Scientist: The target is a helix-turn-helix protein from Eubacteriales.

Target sequence: MDRTMKEEFVMEHILELCKERGWTKYRLSKETGIPSSTINNLIKRTNTPTIATLIKICNGFGITMAQFFSDGKQVSLTTEQGVLIQCWNRMELEEKYRTAAFISGILGNRGDSICMEDKIERKTVK

Starting minibinder: DEDLEIDIQAIRDDKDPGNYEGFNIGGLRYLYRQFEELEERVTDPDILSMIRANKARLRELIRERQ

Modelled complex:
């Protein structure tokens, strides 16, 4: 199948990332620094985001543009890193917090300050 | 002009100019179109040369992955 770039493709991927993280349009605006009116227009329109806008969006998600345009292959990850991500994805929320605390403890012993717990999406009450 | 400068800086901040090897075909075509639009707006010869070099690299990668 010929994969032709279209405005919907880029915006579809942005919305997919929002859905995966449970982000509202407000959260997306907050994390990217892009005004809510601009976010609303991007979502409702077929216009392709500019490079500058897309960079802001990627920064808000904490990814690179290369990661944004990945085809699902883990070309920048080692096999071990890929397995680690699969293990992470299979963990329950409580297990993720325990794992993050363990990693933070290990890294804190070396003077590294990484707070993984702040990056774990909270369990939302529906 | 400010958006143009940000677009150029974003390309430089990819840490390895012309490092598009991890991009899927949709991403390569997106960038190629964005550079086409920039080329129409830019008059500085040095910036135009940079844009054209990146377009040539993107075209090569697109051809390889079709």
């Amino acid at each position: 199948m010929d994969r032709t770039m279209k405005e919907e493709f880029v915006m579809e991927h942005i919305l997919e990332l929002c859905k995966e993280r449970g982000w509202t349009k407000y959260r997306l605006s907050k994390e990217t620094g892009i005004p809510s009116s601009t976010i609303n227009n991007l979502i409702k329109r077929t216009n392709t985001p500019t490079i500058a806008t897309l960079i802001k969006i990627c920064n808000g998600f904490g990814i690179t543009m290369a990661q944004f345009f990945s085809d699902g292959k883990q070309v920048s990850l080692t096999t071990e890193q890929g397995v680690l991500i699969q293990c992470w994805n299979r963990m329950e929320l409580e297990e993720k917090y325990r794992t993050a605390a363990f990693i933070s403890g290990i890294l804190g012993n070396r003077g590294d300050s990484i707070c993984m717990e702040d990056k774990i999406e909270r369990k939302t009450v529906k | 002009d400010e958006d143009l400068e940000i677009d150029i800086q974003a390309i430089r901040d990819d840490k390895d100019p012309g490092n598009y090897e991890g991009f899927n075909i949709g991403g390569l075509r997106y960038l190629y179109r964005q550079f086409e639009e920039l080329e129409e707006r830019v008059t500085d010869p040095d910036i135009l040369s940079m844009i054209r070099a990146n377009k040539a690299r993107l075209r090569e990668l697109i051809r390889e992955r079709q």

All structures and binding outcomes here are computed rather than measured.

The first mutant changes the binder's Gly26, which grazes the target's Phe9 from helix 2, to Glu. Does that strengthen binding?

Colleague: No, predicted binding stays about the same. Glu26 rests against Phe9, apparently to little benefit, so the starting sequence remains the working design.

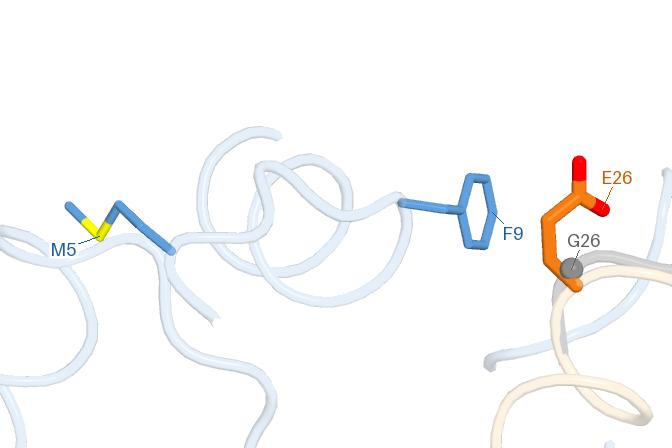
Gly26 to Glu near the target's Met5 and Phe9, with the old side chain gray, the new one orange and target residues blue. In every panel, a dashed line is a polar contact in that particular model; the description keeps to bonds found in a majority of the models.

Scientist: The binder's loop residue Gly22 brushes the target's Ala66, Phe69 and Ser70. Does Gly22 to His make it less sticky?

Colleague: No, it is predicted to be about equally sticky. His22 only skims Phe69, so we keep Gly.

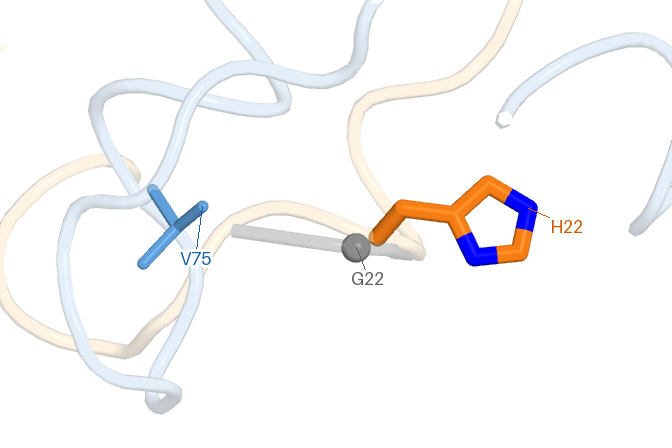
Gly22 to His, with the target's Val75.

Scientist: Next door, Phe23 lies against the target's Met65, Ala66 and Phe69. What does Phe23 to His do?

Colleague: Decline, as predicted binding goes. His23 keeps the same neighbors, but a smaller, more polar ring probably suits this greasy patch less well.

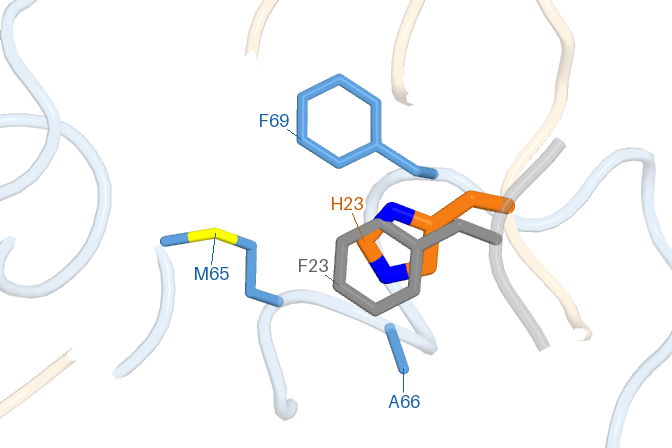
Phe23 to His, with the target's Met65, Ala66 and Phe69.

Scientist: Does Phe23 to Tyr strengthen binding when paired with Pro17 to Phe, at a loop position without steady target contact?

Colleague: Yes, predicted binding strengthens, and this becomes the working design. Tyr23 holds the same patch, Phe17 reaches the target's Ile51, Ile55 and Met65, and the binder's Ala10 meets the target's Ala52. Extra hydrophobic burial may help, but this mutant cannot separate the changes.

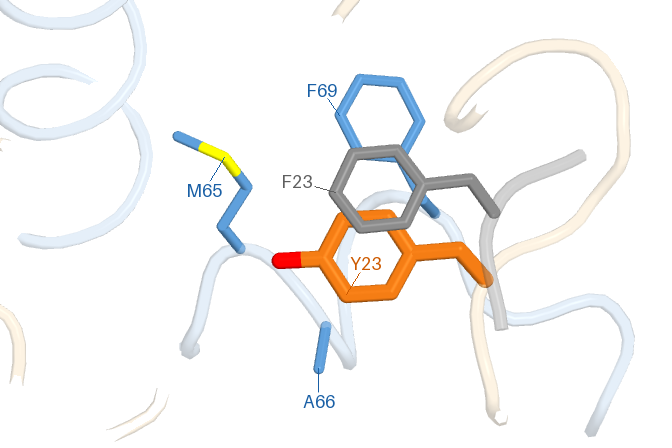
Phe23 to Tyr, with the target's Met65, Ala66 and Phe69.

Scientist: With Phe17 on that hydrophobic surface, does Phe17 to His make the binder less sticky?

Colleague: No, about equally sticky in the prediction. His17 has no steady contact, while the binder's Asp14 settles against the target's Ile55. Phe17 stays, though its contacts seem dispensable.

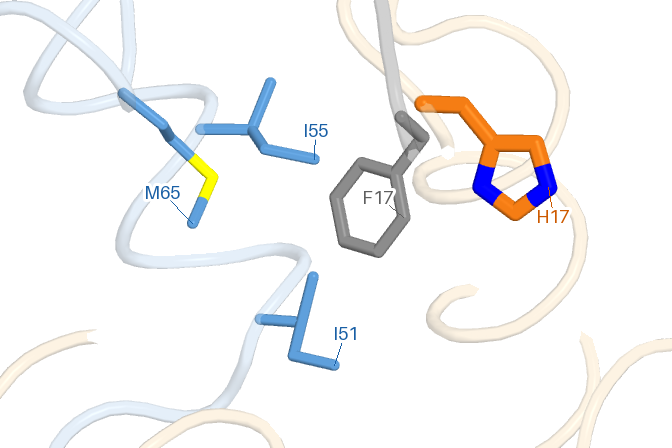
Phe17 to His, with the target's Ile51, Ile55 and Met65.

Scientist: In helix 1, Asp7 hydrogen-bonds to the backbone of the target's Ala52. A verdict on Asp7 to Gln?

Colleague: Improvement, by prediction, so Gln7 joins the working design. It touches the target's Thr50 and Ala52 and hydrogen-bonds to Ile51's backbone. A longer, neutral side chain may fit there more comfortably.

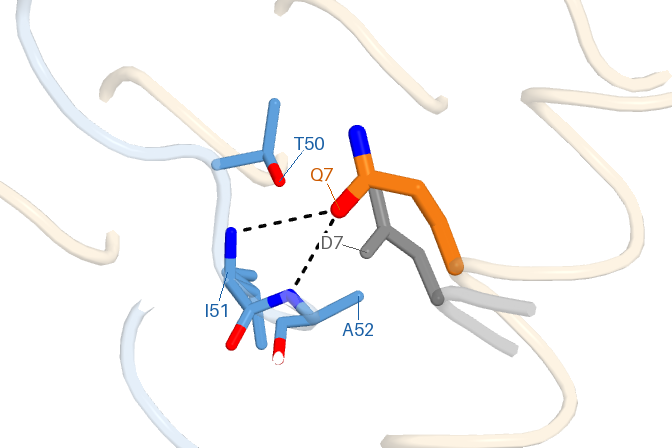
Asp7 to Gln, with the target's Thr50, Ile51 and Ala52.

Scientist: Asn24 touches the target's Phe69 and hydrogen-bonds to its backbone, while Ile25 has no steady contact. Do Asn24 to Ala and Ile25 to Asn together strengthen binding?

Colleague: No, predicted binding gets weaker. Ala24 keeps the backbone-to-backbone bond and meets the target's Phe9, but the side-chain bond disappears, and Tyr23 loses the target's Met65. Asn25 makes no lasting contact. Either change could be responsible.

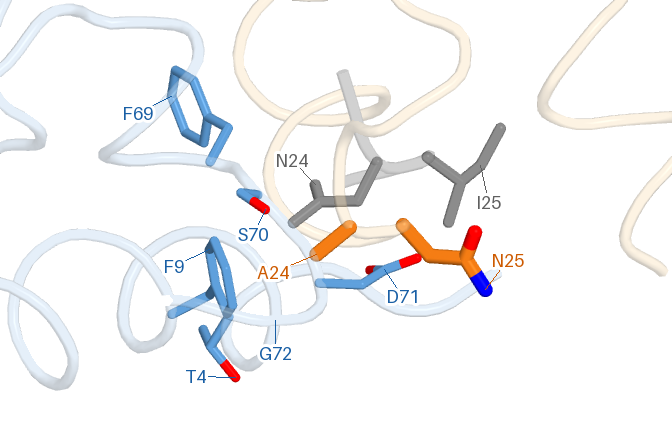
Asn24 to Ala and Ile25 to Asn, with target residues including Phe9, Phe69, Ser70 and Asp71.

Scientist: In helix 2, Tyr30 nestles among the target's Val10, Thr48, Leu54 and Phe69, hydrogen-bonding to the backbone from Pro49 to Ile51. Is the binder less sticky with Tyr30 to Ile plus Tyr23 to Trp on the Met65 patch?

Colleague: Yes, it is predicted to be far less sticky. Trp23 keeps its neighbors, but Ile30 hardly reaches the pocket and has no hydroxyl for those bonds. That is the likelier cause, although Trp23 may contribute.

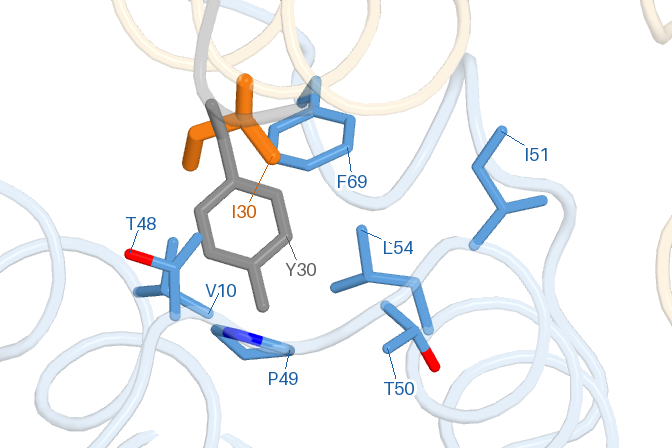
Tyr30 to Ile, with the target's Val10, Thr48, Pro49, Thr50, Ile51, Leu54 and Phe69.

Scientist: Phe17 and helix 2's Leu31 both touch the target's Ile51. A verdict on Phe17 to Tyr with Leu31 to Ile?

Colleague: Decline is the prediction. Tyr17 loses steady contact, Ile31 adds the target's Phe69, and Gln7 and Tyr30 lose their bonds to Ile51's backbone. Since His17 is tolerated, I suspect the branched Ile31, though neither change is isolated.

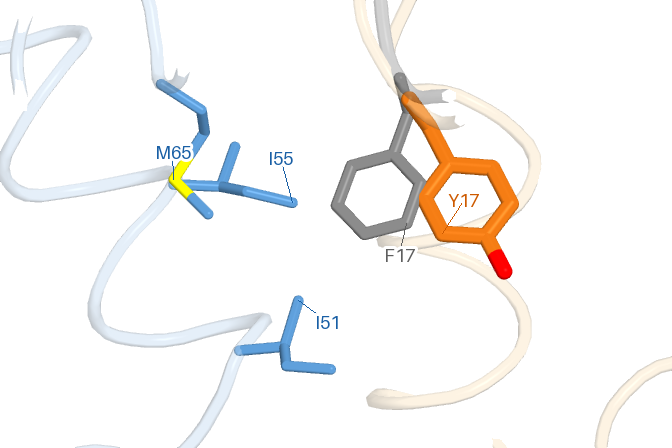
Phe17 to Tyr, with the target's Ile51, Ile55 and Met65.

Scientist: The loop's Asp14 lightly touches the target's Ile55. Does Asp14 to Gln strengthen binding?

Colleague: No, computed binding is about unchanged. Gln14 gains Ile55 as Phe17 loses it, perhaps an even trade. We keep Asp.

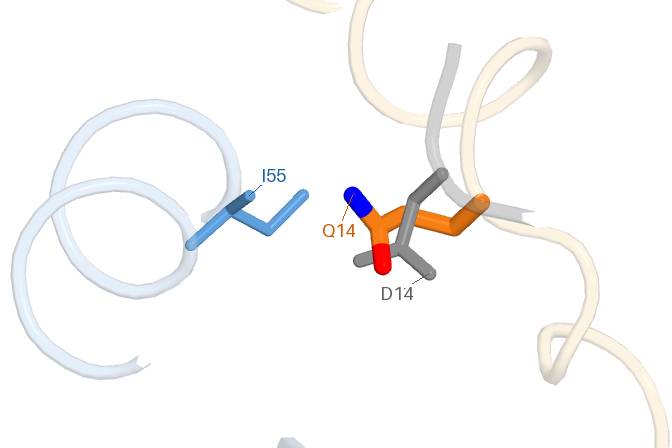
Asp14 to Gln, with the target's Ile55.

Scientist: Back at Gly22, which skims the target's Phe69 and Ser70, does Gly22 to Leu make the binder less sticky?

Colleague: No, it is predicted to be stickier, and Leu22 enters the working design. It covers the target's Ala66, a nonpolar fit that His apparently misses. The binder's Asp14 and Gln34 also gain hydrogen bonds to the target backbone at Met65 and Ile51, respectively.

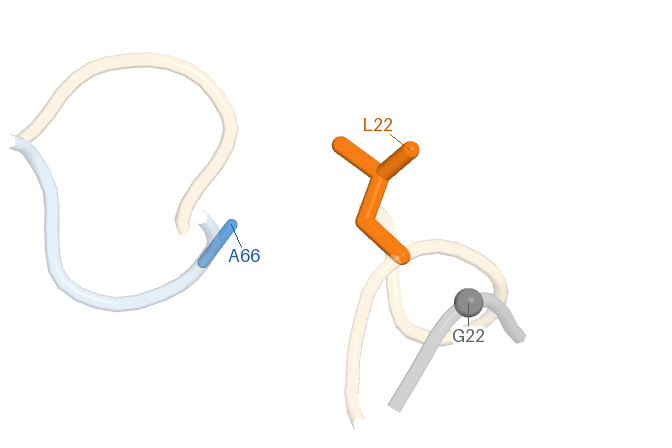
Gly22 to Leu, with the target's Ala66.

Scientist: Asn24 now hydrogen-bonds to the target's Asp71 as well as Phe69. A verdict on the effect of Asn24 to Gly?

Colleague: None, or nearly so, in the prediction. Gly24 retains only the backbone-to-backbone bond with Phe69, which suggests the side chain is optional. Asn stays.

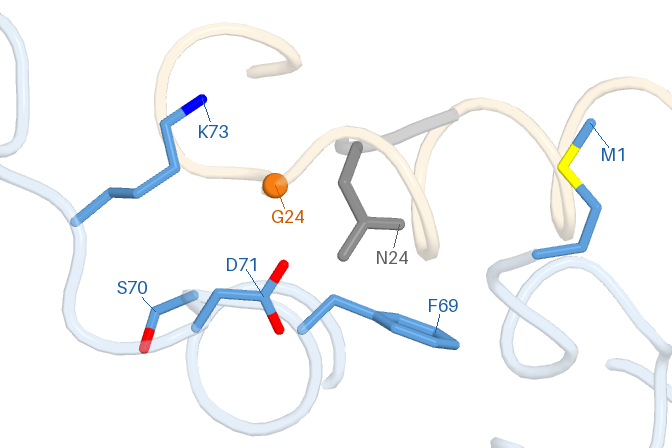
Asn24 to Gly, with target residues including Phe69, Ser70 and Asp71.

Scientist: Gly27, in helix 2, just grazes the target's Phe69. Does Gly27 to Tyr strengthen binding?

Colleague: No, predicted binding gets much weaker. Tyr27 reaches the target's Phe9, Val10, Phe68 and Phe69 and hydrogen-bonds to His13. But the binder shifts, and its Ala10, Ile11 and Asp14 lose contacts. The ring probably needs more room than the original arrangement allows.

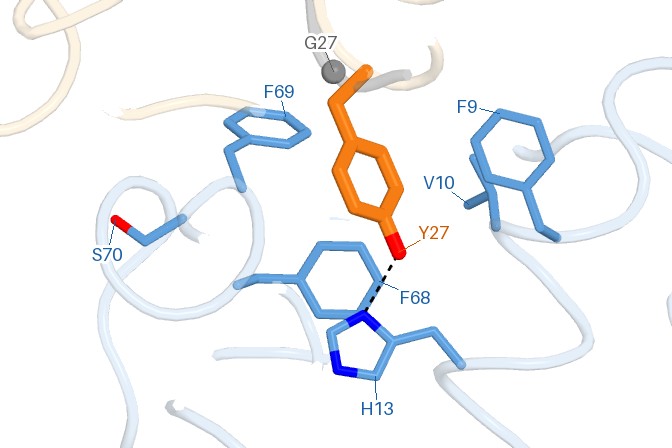
Gly27 to Tyr, with the target's Phe9, Val10, His13, Phe68, Phe69 and Ser70.

Scientist: Tyr23 still covers the target's Met65, Ala66 and Phe69. Does reverting Tyr23 to Phe make the binder less sticky?

Colleague: Yes, less sticky by prediction. Phe23 has the same neighbors, though Phe17 loses the target's Ile55. This isolates a benefit from the hydroxyl, which its own contacts don't explain.

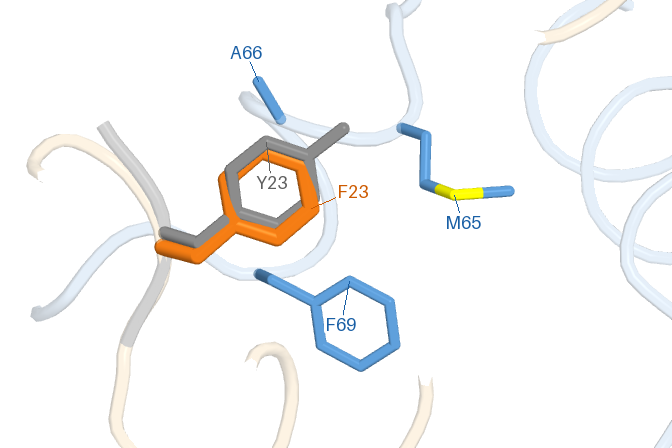
Tyr23 to Phe, with the target's Met65, Ala66 and Phe69.

Scientist: Helix 1's Ala10 sits against the target's Ala52. A verdict on Ala10 to Glu?

Colleague: Decline, in modelled binding. Glu10 still meets Ala52, but Asp14 and Gln34 lose their bonds to the target backbone. A larger, charged residue may disturb this close approach.

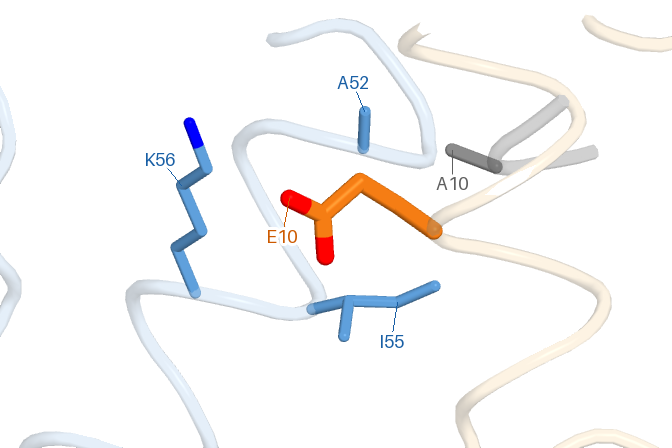
Ala10 to Glu, with the target's Ala52, Ile55 and Lys56.

Scientist: The loop's Asp16 only brushes the target's Ala66. Does Asp16 to Gly strengthen binding?

Colleague: No, it is expected to weaken. Gly16 has no steady contact, and the binder shifts, breaking contacts made by its Ala10, Ile11 and Asp14. Glycine may loosen a loop that positions them.

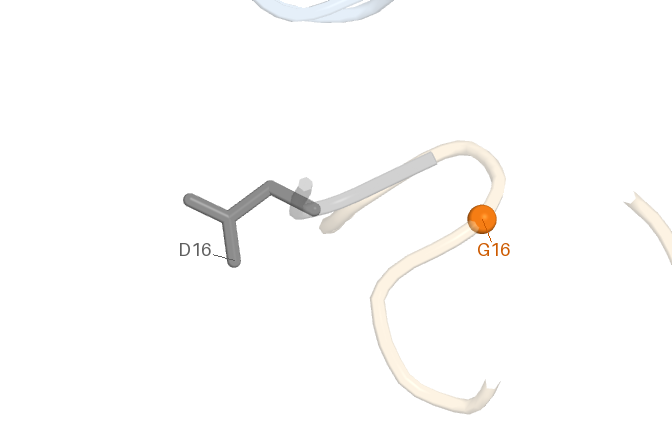
Asp16 to Gly, with the old binder laid onto the new pose and no target residue close enough to draw.

Scientist: Ile6 grazes the target's Ala52, and Gln7 now hydrogen-bonds to Thr50, Ile51 and Ala52. Do Ile6 to Val and Gln7 to Phe make the binder less sticky?

Colleague: Yes, the prediction is less sticky. The binder shifts, with Val6 against the target's Ala52 and Ile55, and Phe7 against Ile51. Phe cannot replace Gln's hydrogen bonds, a plausible cause, though Val6 may share the blame.

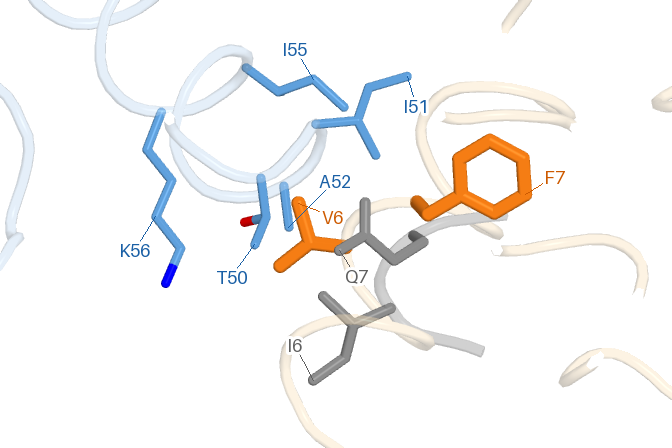
Gln7 to Phe and Ile6 to Val, with the target's Thr50, Ile51, Ala52, Ile55 and Lys56.

Scientist: The loop's Lys15 skims the target's Thr64, and Asn24 engages Phe69 and Asp71. A verdict on Lys15 to Phe with Asn24 to Ser?

Colleague: Decline, and a large predicted one. Ser24 keeps the Phe69 bonds but loses Asp71, while Phe15 meets the target's Ile51 as the binder shifts. Because Gly24 is tolerated, Phe15 is the stronger, though unconfirmed, suspect.

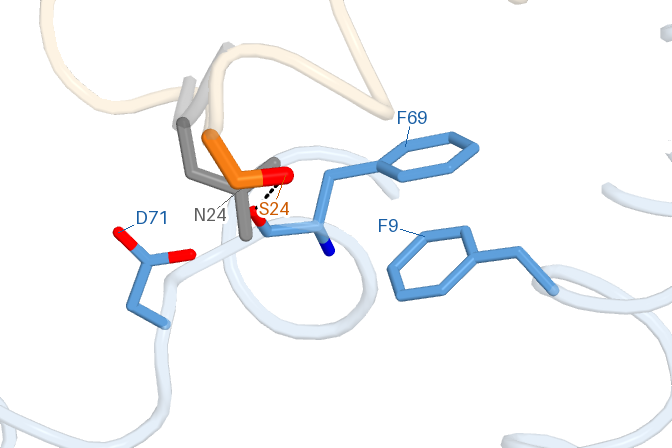
Asn24 to Ser, with the old binder laid onto the new pose and the target's Phe9, Phe69 and Asp71.

Scientist: Which design comes out best overall?

Colleague: The working design carrying Asp7 to Gln, Pro17 to Phe, Gly22 to Leu and Phe23 to Tyr. It is predicted to bind far better than the start, with a confidently modelled interface.

Final sequence: DEDLEIQIQAIRDDKDFGNYELYNIGGLRYLYRQFEELEERVTDPDILSMIRANKARLRELIRERQ

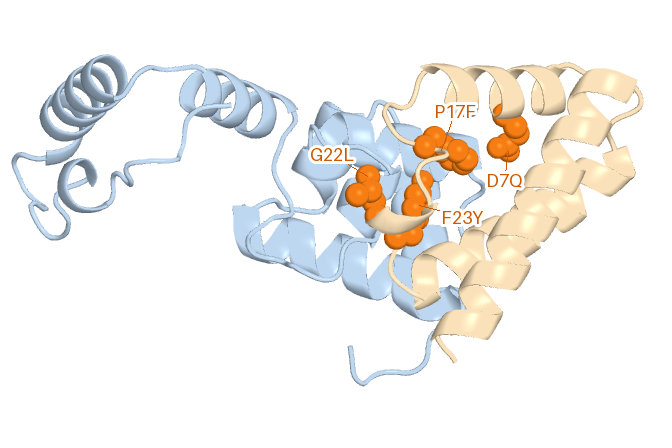
The final complex, with the target pale blue, the binder pale orange and side chains that differ from the start as orange spheres.

Scientist: What does this target want from a binder?

Colleague: The predictions favor covering its hydrophobic surface around Ile51, Met65, Ala66 and Phe69 while hydrogen-bonding to its exposed backbone. On the binder, that means Tyr at 23, Leu at 22, a neutral hydrogen-bonding Gln at 7 and, probably, Tyr at 30 for both its ring and its hydroxyl. Position 24 appears to work mainly through its backbone, and Phe17 can give way to His.

They also favor keeping Ala10 and Gly27 small and retaining Asp16. Avoid His at 23, Gly at 16, Glu at 10 and a bulky ring at 27, and be wary of aromatics at 7 or 15. New contacts do not appear to pay when they push the binder out of position.